Scientist: What sort of surface does this minibinder cover? The target is a DUF1738 domain-containing protein from Eubacteriales, and the binder has 72 residues.

Target sequence: MNQVSSNDTFDREFYKTQKREGKDRIFEMLSEETQKLLDPEKLKTYADVQARFLRSSVSNALLIGRQRPEATWIRSFDDWKQDNIFVNKGEKAILMLKPVTYEKPDGSQGFASDVSKNFDVTQTTAMGKTISRKEYHEMSEMPSPEELLGAVRQRAMTTFVRDEAFRGRAVNMADLSVYLMAKHYRLDPPDVDFERIARFFEGRKEKDVRRELTAVKTTADEVNREMLARARDGRENER

Starting binder: MLLELIENYPSLSDEEILAVIAEIRKEYPDNKEEYKNEEMNFLEYFLGDEFFTDDDAIGEESFAEWKRQYYR

Folding the sequences together gives this model.
Amino acid sequence: MNQVSSNDTFDREFYKTQKREGKDRIFEMLSEETQKLLDPEKLKTYADVQARFLRSSVSNALLIGRQRPEATWIRSFDDWKQDNIFVNKGEKAILMLKPVTYEKPDGSQGFASDVSKNFDVTQTTAMGKTISRKEYHEMSEMPSPEELLGAVRQRAMTTFVRDEAFRGRAVNMADLSVYLMAKHYRLDPPDVDFERIARFFEGRKEKDVRRELTAVKTTADEVNREMLARARDGRENER
Amino acid sequence: MLLELIENYPSLSDEEILAVIAEIRKEYPDNKEEYKNEEMNFLEYFLGDEFFTDDDAIGEESFAEWKRQYYR
């Protein structure tokens, strides 16, 4: 039987074991944070984190909120280093999930998750005060707050009324999508009945809770990206 | 793209998942971070716990990075 060297085979099996143990620990953390969403105050805390990280998955927003709820700009060690920004000595990483691809035994591609280690800007030599993300400048390109929040609400109502999973709660979930957009831009958010939303999650599988929240956050995220793209096109046409 | 998929598909087969990943990568060719976020959101919605519990995967890049750190 042709074999990879025994040393390489050992390294791969040891890596698999360490990876499995790391994912088990993250899965336990994620389960705990998902269960906390039954508490309306903790649901609101999650929503505030998700709004700051609108592009991030629900799972990663929950993991950020557990580990560093004040975080505002999170990147890997290597991504910081590429910009000549260095993680301070002794800083504890924020554990998150990233997608990976792998080759199955039959040669086809598979998809899985892996642990990524990341750091907030305040854990780096940037000190969090002197370097702004480019995305924070895009606010000047947006239409009025009323137009922005109205667009999110209209899209959310269209989407959630059609979806059987949101039947009977579409208005509350649309309110949450609008809330995320408003908080993302530090606008005055609508009143959201977090207690009622939390009750919608009672008895649900954890993956179904995160699946529903993914639809909610994706509505805000996609409308945001669409509105930003329109604003840029309008400015280019004026030139 | 993801919102349209959510609206129209309660589930996807493995073949459909591969096709969507290929489309995501085509749409975001120059932005690795955007790429990863879009993939994570898609996979979380359509695979959920199955995505997180696939323990047989080895990413060659991740393994190489781990090996460098382990044997430093």
């Amino acid at each position: 039987m042709n074999q990879v060297s025994s040393n390489d085979t050992f390294d791969r099996e040891f890596y698999k074991t360490q990876k499995r143990e790391g994912k088990d620990r993250i899965f336990e953390m994620l389960s705990e944070e998902t269960q906390k969403l039954l508490d309306p105050e903790k649901l609101k805390t999650y929503a505030d984190v998700q709004a700051r990280f609108l592009r991030s998955s629900v799972s990663n927003a929950l993991l950020i909120g557990r580990q560093r709820p004040e975080a505002t700009w999170i990147r890997s060690f290597d991504d910081w280093k590429q910009d000549n920004i260095f993680v301070n000595k002794g800083e504890k990483a924020i554990l998150m999930l990233k997608p990976v691809t792998y080759e199955k035994p039959d040669g086809s591609q598979g998809f899985a998750s892996d642990v990524s280690k990341n750091f907030d800007v305040t854990q780096t030599t940037a000190m969090g005060k002197t370097i702004s993300r480019k995305e924070y400048h895009e606010m000047s390109e947006m239409p009025s707050p009323e137009e922005l929040l109205g667009a999110v609400r209209q899209r959310a109502m269209t989407t959630f009324v059609r979806d059987e999973a949101f039947r009977g709660r579409a208005v509350n979930m649309a309110d949450l999508s609008v809330y995320l957009m408003a908080k993302h831009y530090r606008l005055d958010p609508p009143d959201v009945d977090f207690e009622r939303i939390a009750r919608f999650f009672e008895g649900r599988k954890e993956k179904d809770v995160r699946r529903e929240l993914t639809a909610v956050k994706t509505t805000a995220d996609e409308v945001n990206r669409e509105m930003l793209a329109r604003a840029r096109d309008g400015r280019e046409n004026e030139r | 793209m993801l919102l349209e998929l959510i609206e129209n598909y309660p589930s996807l087969s493995d073949e459909e998942i591969l096709a969507v990943i290929a489309e995501i990568r085509k749409e975001y060719p120059d932005n690795k971070e955007e790429y990863k976020n879009e993939e994570m959101n898609f996979l979380e919605y359509f695979l959920g716990d199955e995505f997180f519990t696939d323990d047989d995967a080895i990413g060659e890049e991740s393994f190489a990075e781990w090996k460098r750190q382990y044997y430093r």

Colleague: A broad one, made of helices rich in arginine and lysine, a serine-rich loop, and strands with exposed aromatic side chains. Everything I say about binding rests on prediction, with structures and outcomes alike computed rather than measured. Each round alters the running best, initially the starting binder. I call target residues "target"; all others are the binder's.

Scientist: How does round 1, E7W/L18T/E60Q, fare?

Colleague: Predicted binding is about the same. W7 trades a salt bridge to target R155 for packing against target R162, T18 still meets target F111, and Q60 gives up the salt bridge to target R12. Those bridges seem dispensable in this combination, but the substitutions are not kept.

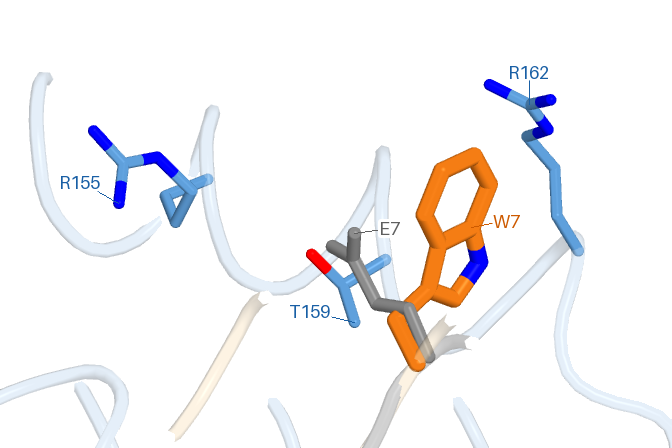
E7W beside target R155, T159 and R162, with the old side chain gray, the new one orange and target residues blue. The close-ups each come from a single predicted structure, whose polar contacts are dashed; the text goes by what most predictions agree on, which may be fewer bonds.

Scientist: What about L2I/L3Q in round 2?

Colleague: That weakens predicted binding, so it is dropped. I2 makes the same contacts as the leucine. In helix 1, L3 lies against target R155, T218 and T219, whereas Q3 hydrogen-bonds to target T159 and T219, and E7 loses its salt bridge. My inference is that the new hydrogen bonds do not repay the lost nonpolar packing.

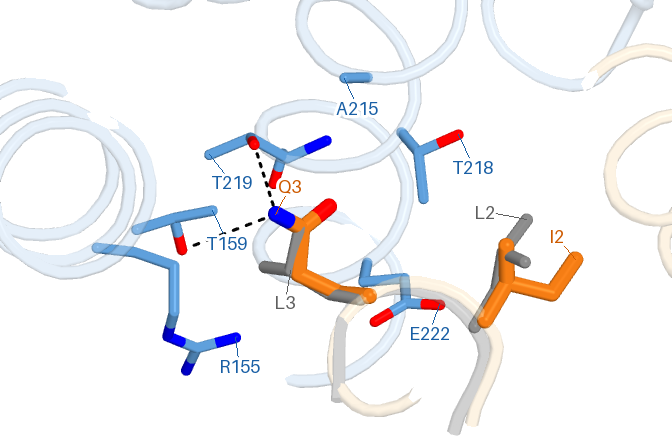
L3Q and L2I with target R155, T159, T218, T219 and E222.

Scientist: Round 3 is L3A/E44P.

Colleague: Predicted binding is far weaker, and no reliable complex emerges. In the running best, E44 hydrogen-bonds to the backbone of target V58 and S59 and pairs with target R210. Proline cannot do that and may distort helix 3, while alanine removes most of the L3 side chain. Either could be responsible.

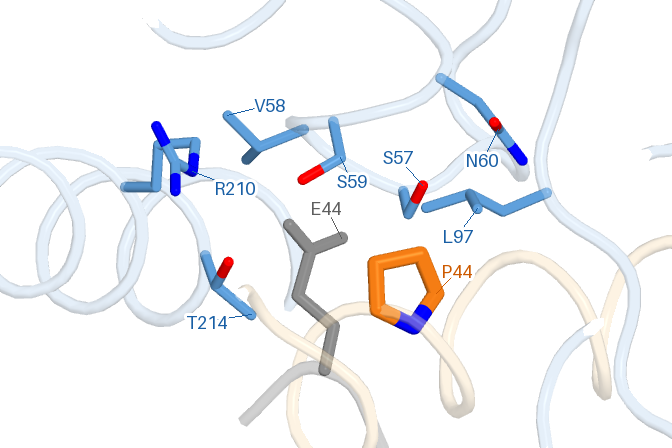
E44P with target S57, V58, S59 and R210.

Scientist: And R25L/A57E in round 4?

Colleague: Binding is predicted to be weaker. R25 only grazes target T101, and L25 has no lasting contact. E57 keeps the alanine's contacts with target K19 and Y102, but nearby D54 stops packing against target Y102 and A112. Extra negative charge may unsettle this already acidic binder loop.

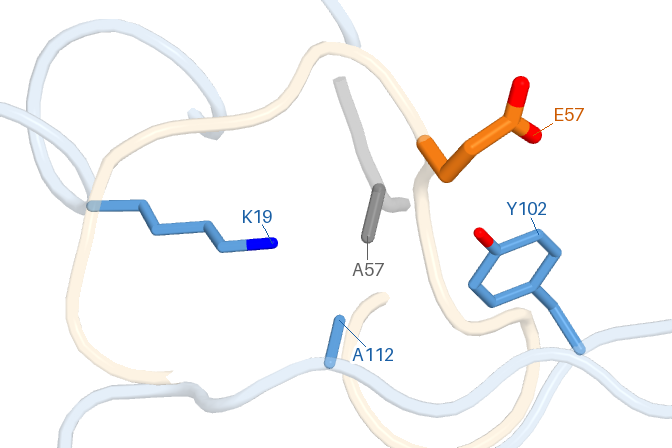
A57E with target K19, Y102 and A112.

Scientist: What comes of L2V/E7F/D54L in round 5?

Colleague: A large fall in predicted binding. V2 preserves its contacts, but F7 loses the polar links to target R155 and T159, and L54 loses the hydrogen bond to target Y102. E44 also loosens its hold. Since round 1 tolerates an aromatic at position 7, I suspect position 54, though nothing isolates it.

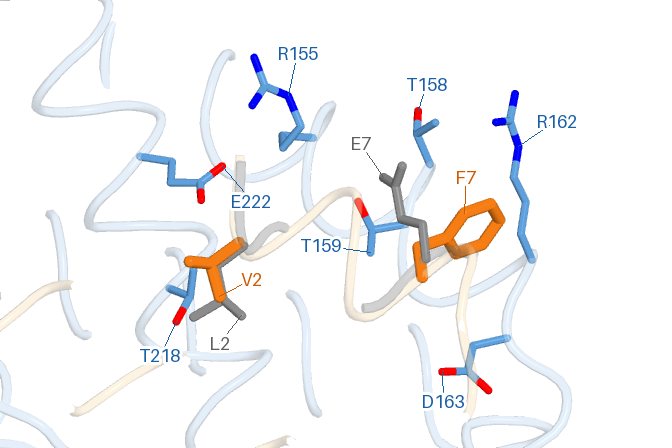
E7F and L2V with target R155, T159, D163, T218 and E222.

Scientist: Round 6 brings I6T/F52Y.

Colleague: Modelled binding weakens. T6 no longer rests on target A215, and neighbouring E7 lets go of target R155 and T159. Y52 gains a hydrogen bond to target S59 but stops packing against target S113. Both substitutions add a hydroxyl where a nonpolar side chain may fit better.

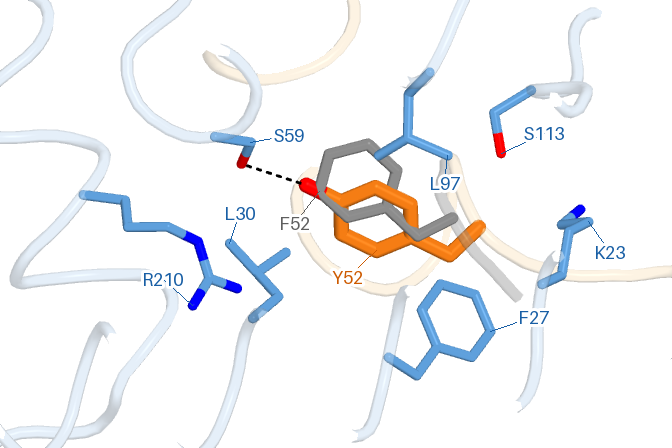
F52Y with target K23, S59, L97 and S113.

Scientist: How about E44A/D49T/E65K in round 7?

Colleague: Predicted binding is much weaker, and the binder cannot be placed with confidence. E44 and D49 both pair with target R210 in the running best, so removing both carboxylates plausibly outweighs any relief of repulsion between E65 and target D78.

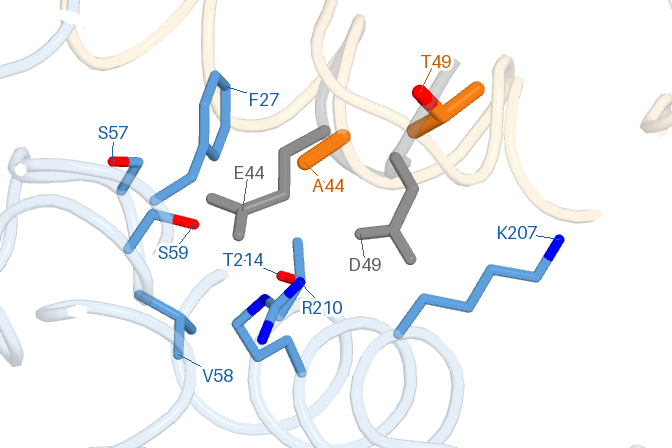
E44A and D49T with target F27, V58, S59 and R210.

Scientist: Round 8 is F51I/F63Y.

Colleague: There is no real change in predicted binding, so the starting binder stays. I51 exchanges packing against target A112 for a backbone hydrogen bond with target S113. Y63 still lies across target D11, R12 and Y15, adding a hydrogen bond to target D8. That site appears to accept either ring.

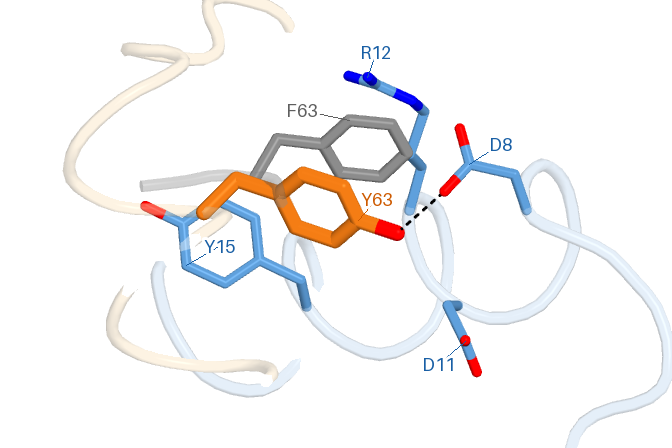
F63Y with target D8, D11, R12 and Y15.

Scientist: What does L3T/R25M/K36Y do in round 9?

Colleague: It weakens predicted binding sharply. T3 hydrogen-bonds to target E222 but no longer covers target R155 or T218. M25 makes no stable contact, and Y36 meets target P99 as the lysine does. Elsewhere, E38 and N41 lose bonds to target R55. Rounds 2 and 3 also point toward leucine at position 3, although it never changes alone.

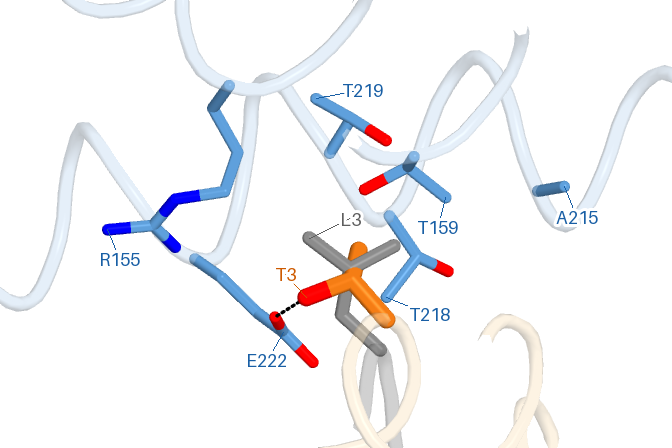
L3T with target R155, T218, T219 and E222.

Scientist: And M40S/L43F in round 10?

Colleague: Predicted binding holds level, and the pair is not adopted. Serine surrenders most of the methionine's packing against target S57, L97, K98 and P99. F43 settles onto target P99, F111 and A112, a patch the leucine hardly reaches. Loss and gain along helix 3 may cancel.

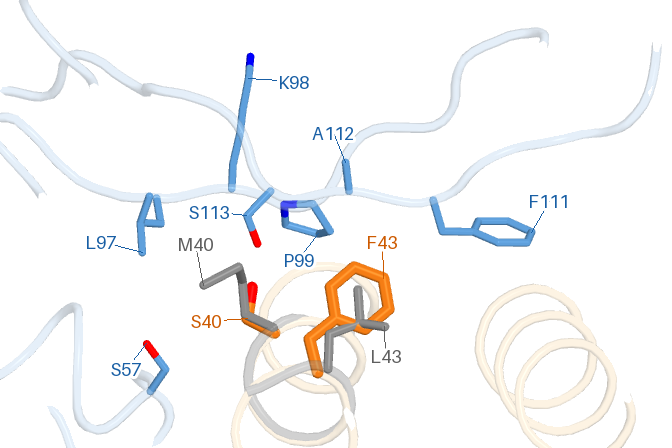
M40S and L43F with target S57, L97, K98, P99, F111 and A112.

Scientist: Round 11 brings N37D/D54N.

Colleague: Predicted binding is stronger, making this the running best. D37 still lies against target R55, now with a complementary charge. N54 retains the hydrogen bond to target Y102, and its backbone bonds to target K23. Either substitution could help. Elsewhere, E44 gains a hydrogen bond to target S57 but loses its bridge to target R210, suggesting that bridge is not essential.

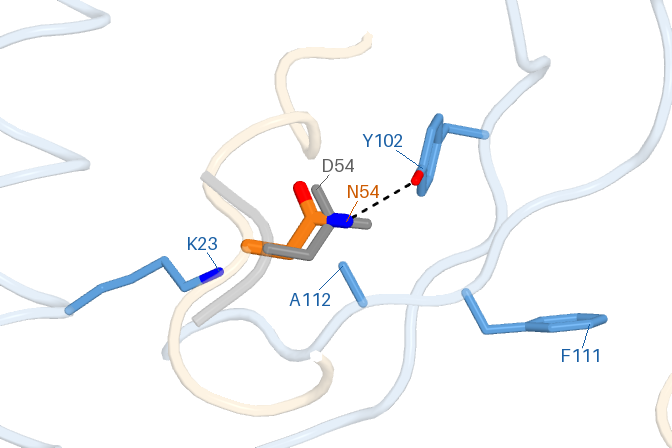
D54N with target K23, Y102 and A112.

Scientist: How does L18I/E39A/L47G fare in round 12?

Colleague: It strengthens predicted binding, and all three are carried forward. I18 adds target G110 to the leucine's contacts with target Q109 and F111, while A39 stays against target P99. G47 nearly loses touch with target F111, but D14 now packs there and I21 reaches target T101. Removing bulk perhaps lets helix 2 sit closer to the strands.

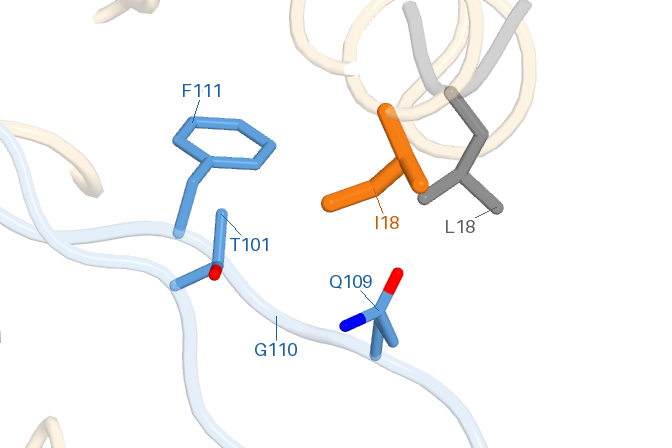
L18I with target T101, Q109, G110 and F111.

Scientist: What about I21E/D56N in round 13?

Colleague: Expected binding is far weaker, with no trustworthy arrangement to inspect. In the running best, I21 covers target T101 and F111, and D56 pairs with target R20. Burying a carboxylate against an aromatic ring is probably costly, and neutralising D56 may add to that.

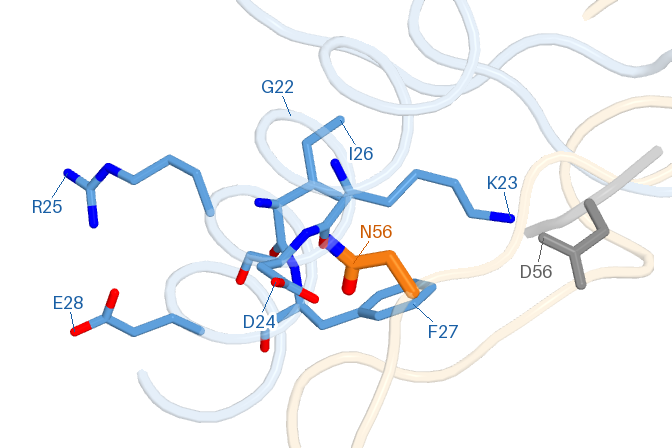
D56N, with the variant laid onto the earlier design's pose, beside target K23, D24 and F27.

Scientist: Round 14 is E27K/K36R.

Colleague: This pair gives stronger predicted binding and becomes the running best. K36 sits near the like charge of target K98; R36 keeps the packing against target P99 and forms a salt bridge with target D79. E33 also gains a bridge to target R75. Position 27 has no consistent contact either way, so arginine is the likelier contributor, though a longer-range charge effect is possible.

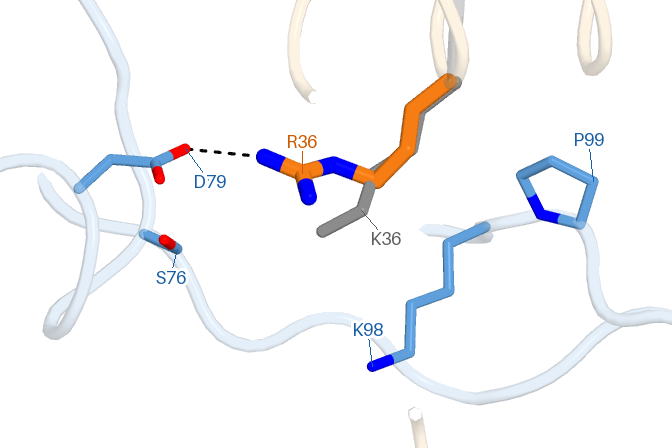
K36R with target D79, K98 and P99.

Scientist: And N41Y/F63S in round 15?

Colleague: Predicted binding comes out weaker. Y41 remains well engaged, hydrogen-bonding to target R55 and D221, though no longer to target K217. S63 only brushes target R12 and Y15, which the phenylalanine covers. With tyrosine tolerated there in round 8, losing the ring is a plausible cause.

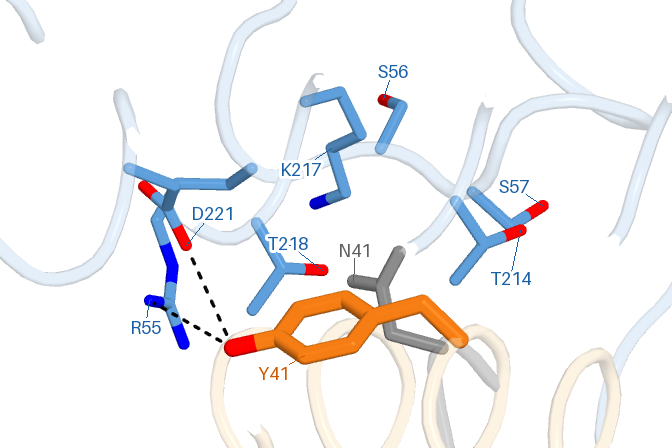
N41Y with target R55, S57, K217 and D221.

Scientist: What comes of Y45F/D49P/E60P in round 16?

Colleague: Much weaker predicted binding. F45 keeps the tyrosine's contacts with target R211 and T214. P49 finds new packing but loses a salt bridge to target K207, and P60 loses the one to target R12. Round 1 tolerates that second loss, so I suspect the missing D49 charge or proline strain in helices 4 and 5.

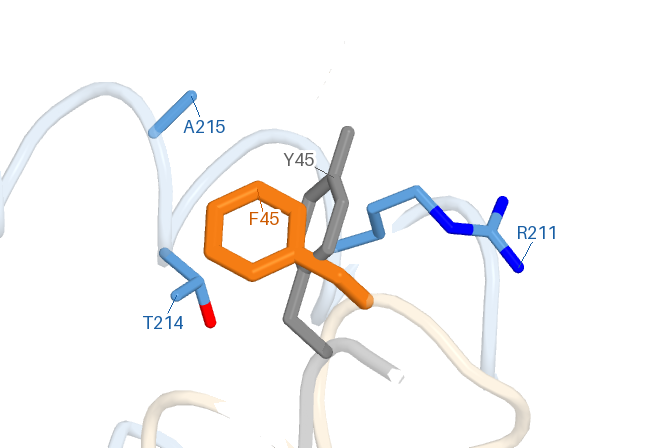
Y45F with target R211, T214 and A215.

Scientist: Round 17 brings E33L/R36Y/E44K.

Colleague: Modelled binding drops steeply. L33 and Y36 forfeit the bridges to target R75 and D79. K44 loses the glutamate's whole network with target S57, V58, S59 and R210. A positive side chain is presumably ill suited to backbone amides and a neighbouring arginine, which fits the large losses in the other rounds that replace E44.

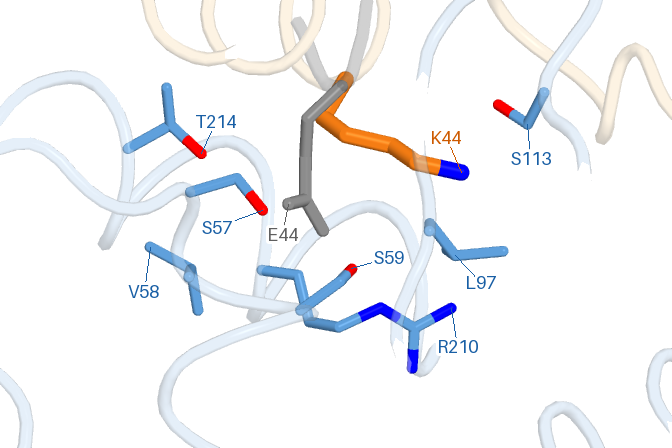
E44K with target S57, V58, S59 and R210.

Scientist: How about E4D/E65Q in round 18?

Colleague: The prediction is weaker binding, so neither is kept. D4 gains a salt bridge to target R155. Q65 hydrogen-bonds to target D78 but gives up the bridge to target K98, and S62 loses hydrogen bonds to target Y15 and D114. Despite its acidic neighbour on the target, E65 may help hold helix 5 in place.

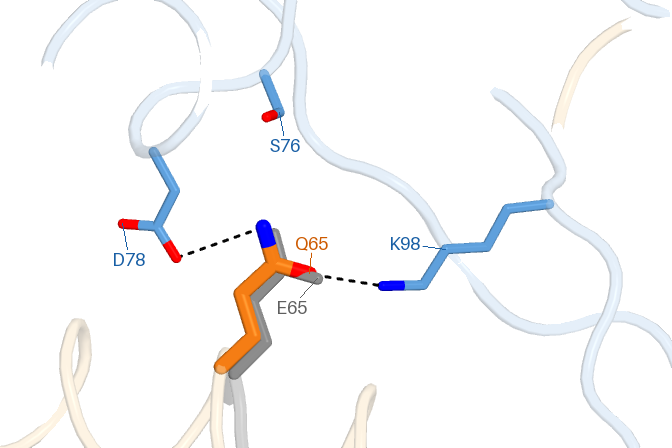
E65Q with target S76, D78 and K98.

Scientist: Which design is best overall?

Colleague: The one from round 14, carrying L18I/E27K/K36R/N37D/E39A/L47G/D54N. Its predicted binding is far stronger than the starting binder's, and its interface is modelled with confidence.

Final binder: MLLELIENYPSLSDEEIIAVIAEIRKKYPDNKEEYRDEAMNFLEYFGGDEFFTNDDAIGEESFAEWKRQYYR

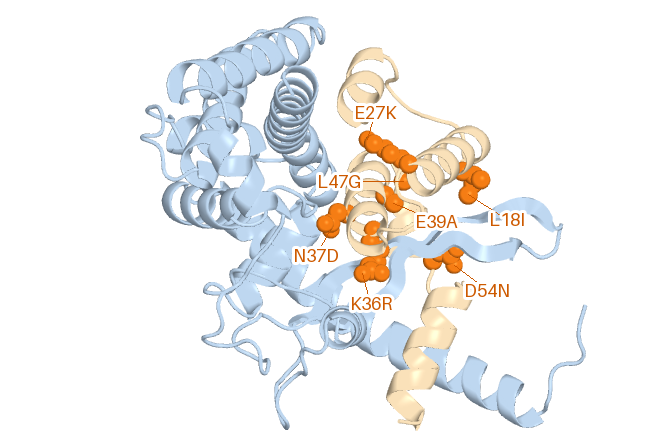
The whole final complex, with the target pale blue, the binder pale orange and side chains that differ from the start as orange spheres.

Scientist: So what does this target want from a binder?

Colleague: Substitutions always come in groups here, so preferences at single positions are inferences. Most consistently, the predictions favor glutamate at 44, hydrogen-bonded to target S57, V58 and S59, and leucine at 3 against target R155, T218 and T219. They also favor nonpolar cover for target F111, from I17, I18 and I21, and an aromatic ring at 63 over target R12 and Y15.

Around those anchors, they favor polar side chains matched to local partners: arginine at 36 for target D79, aspartate at 37 near target R55, asparagine at 54 for target Y102, and acids at 49, 56 and 65 for target K207, R20 and K98. They disfavor small or polar residues at 3, any tested replacement of E44, a negative charge at 21, and prolines in the interface helices. An extra hydrogen bond or salt bridge is no guarantee of stronger predicted binding when existing contacts are lost alongside it.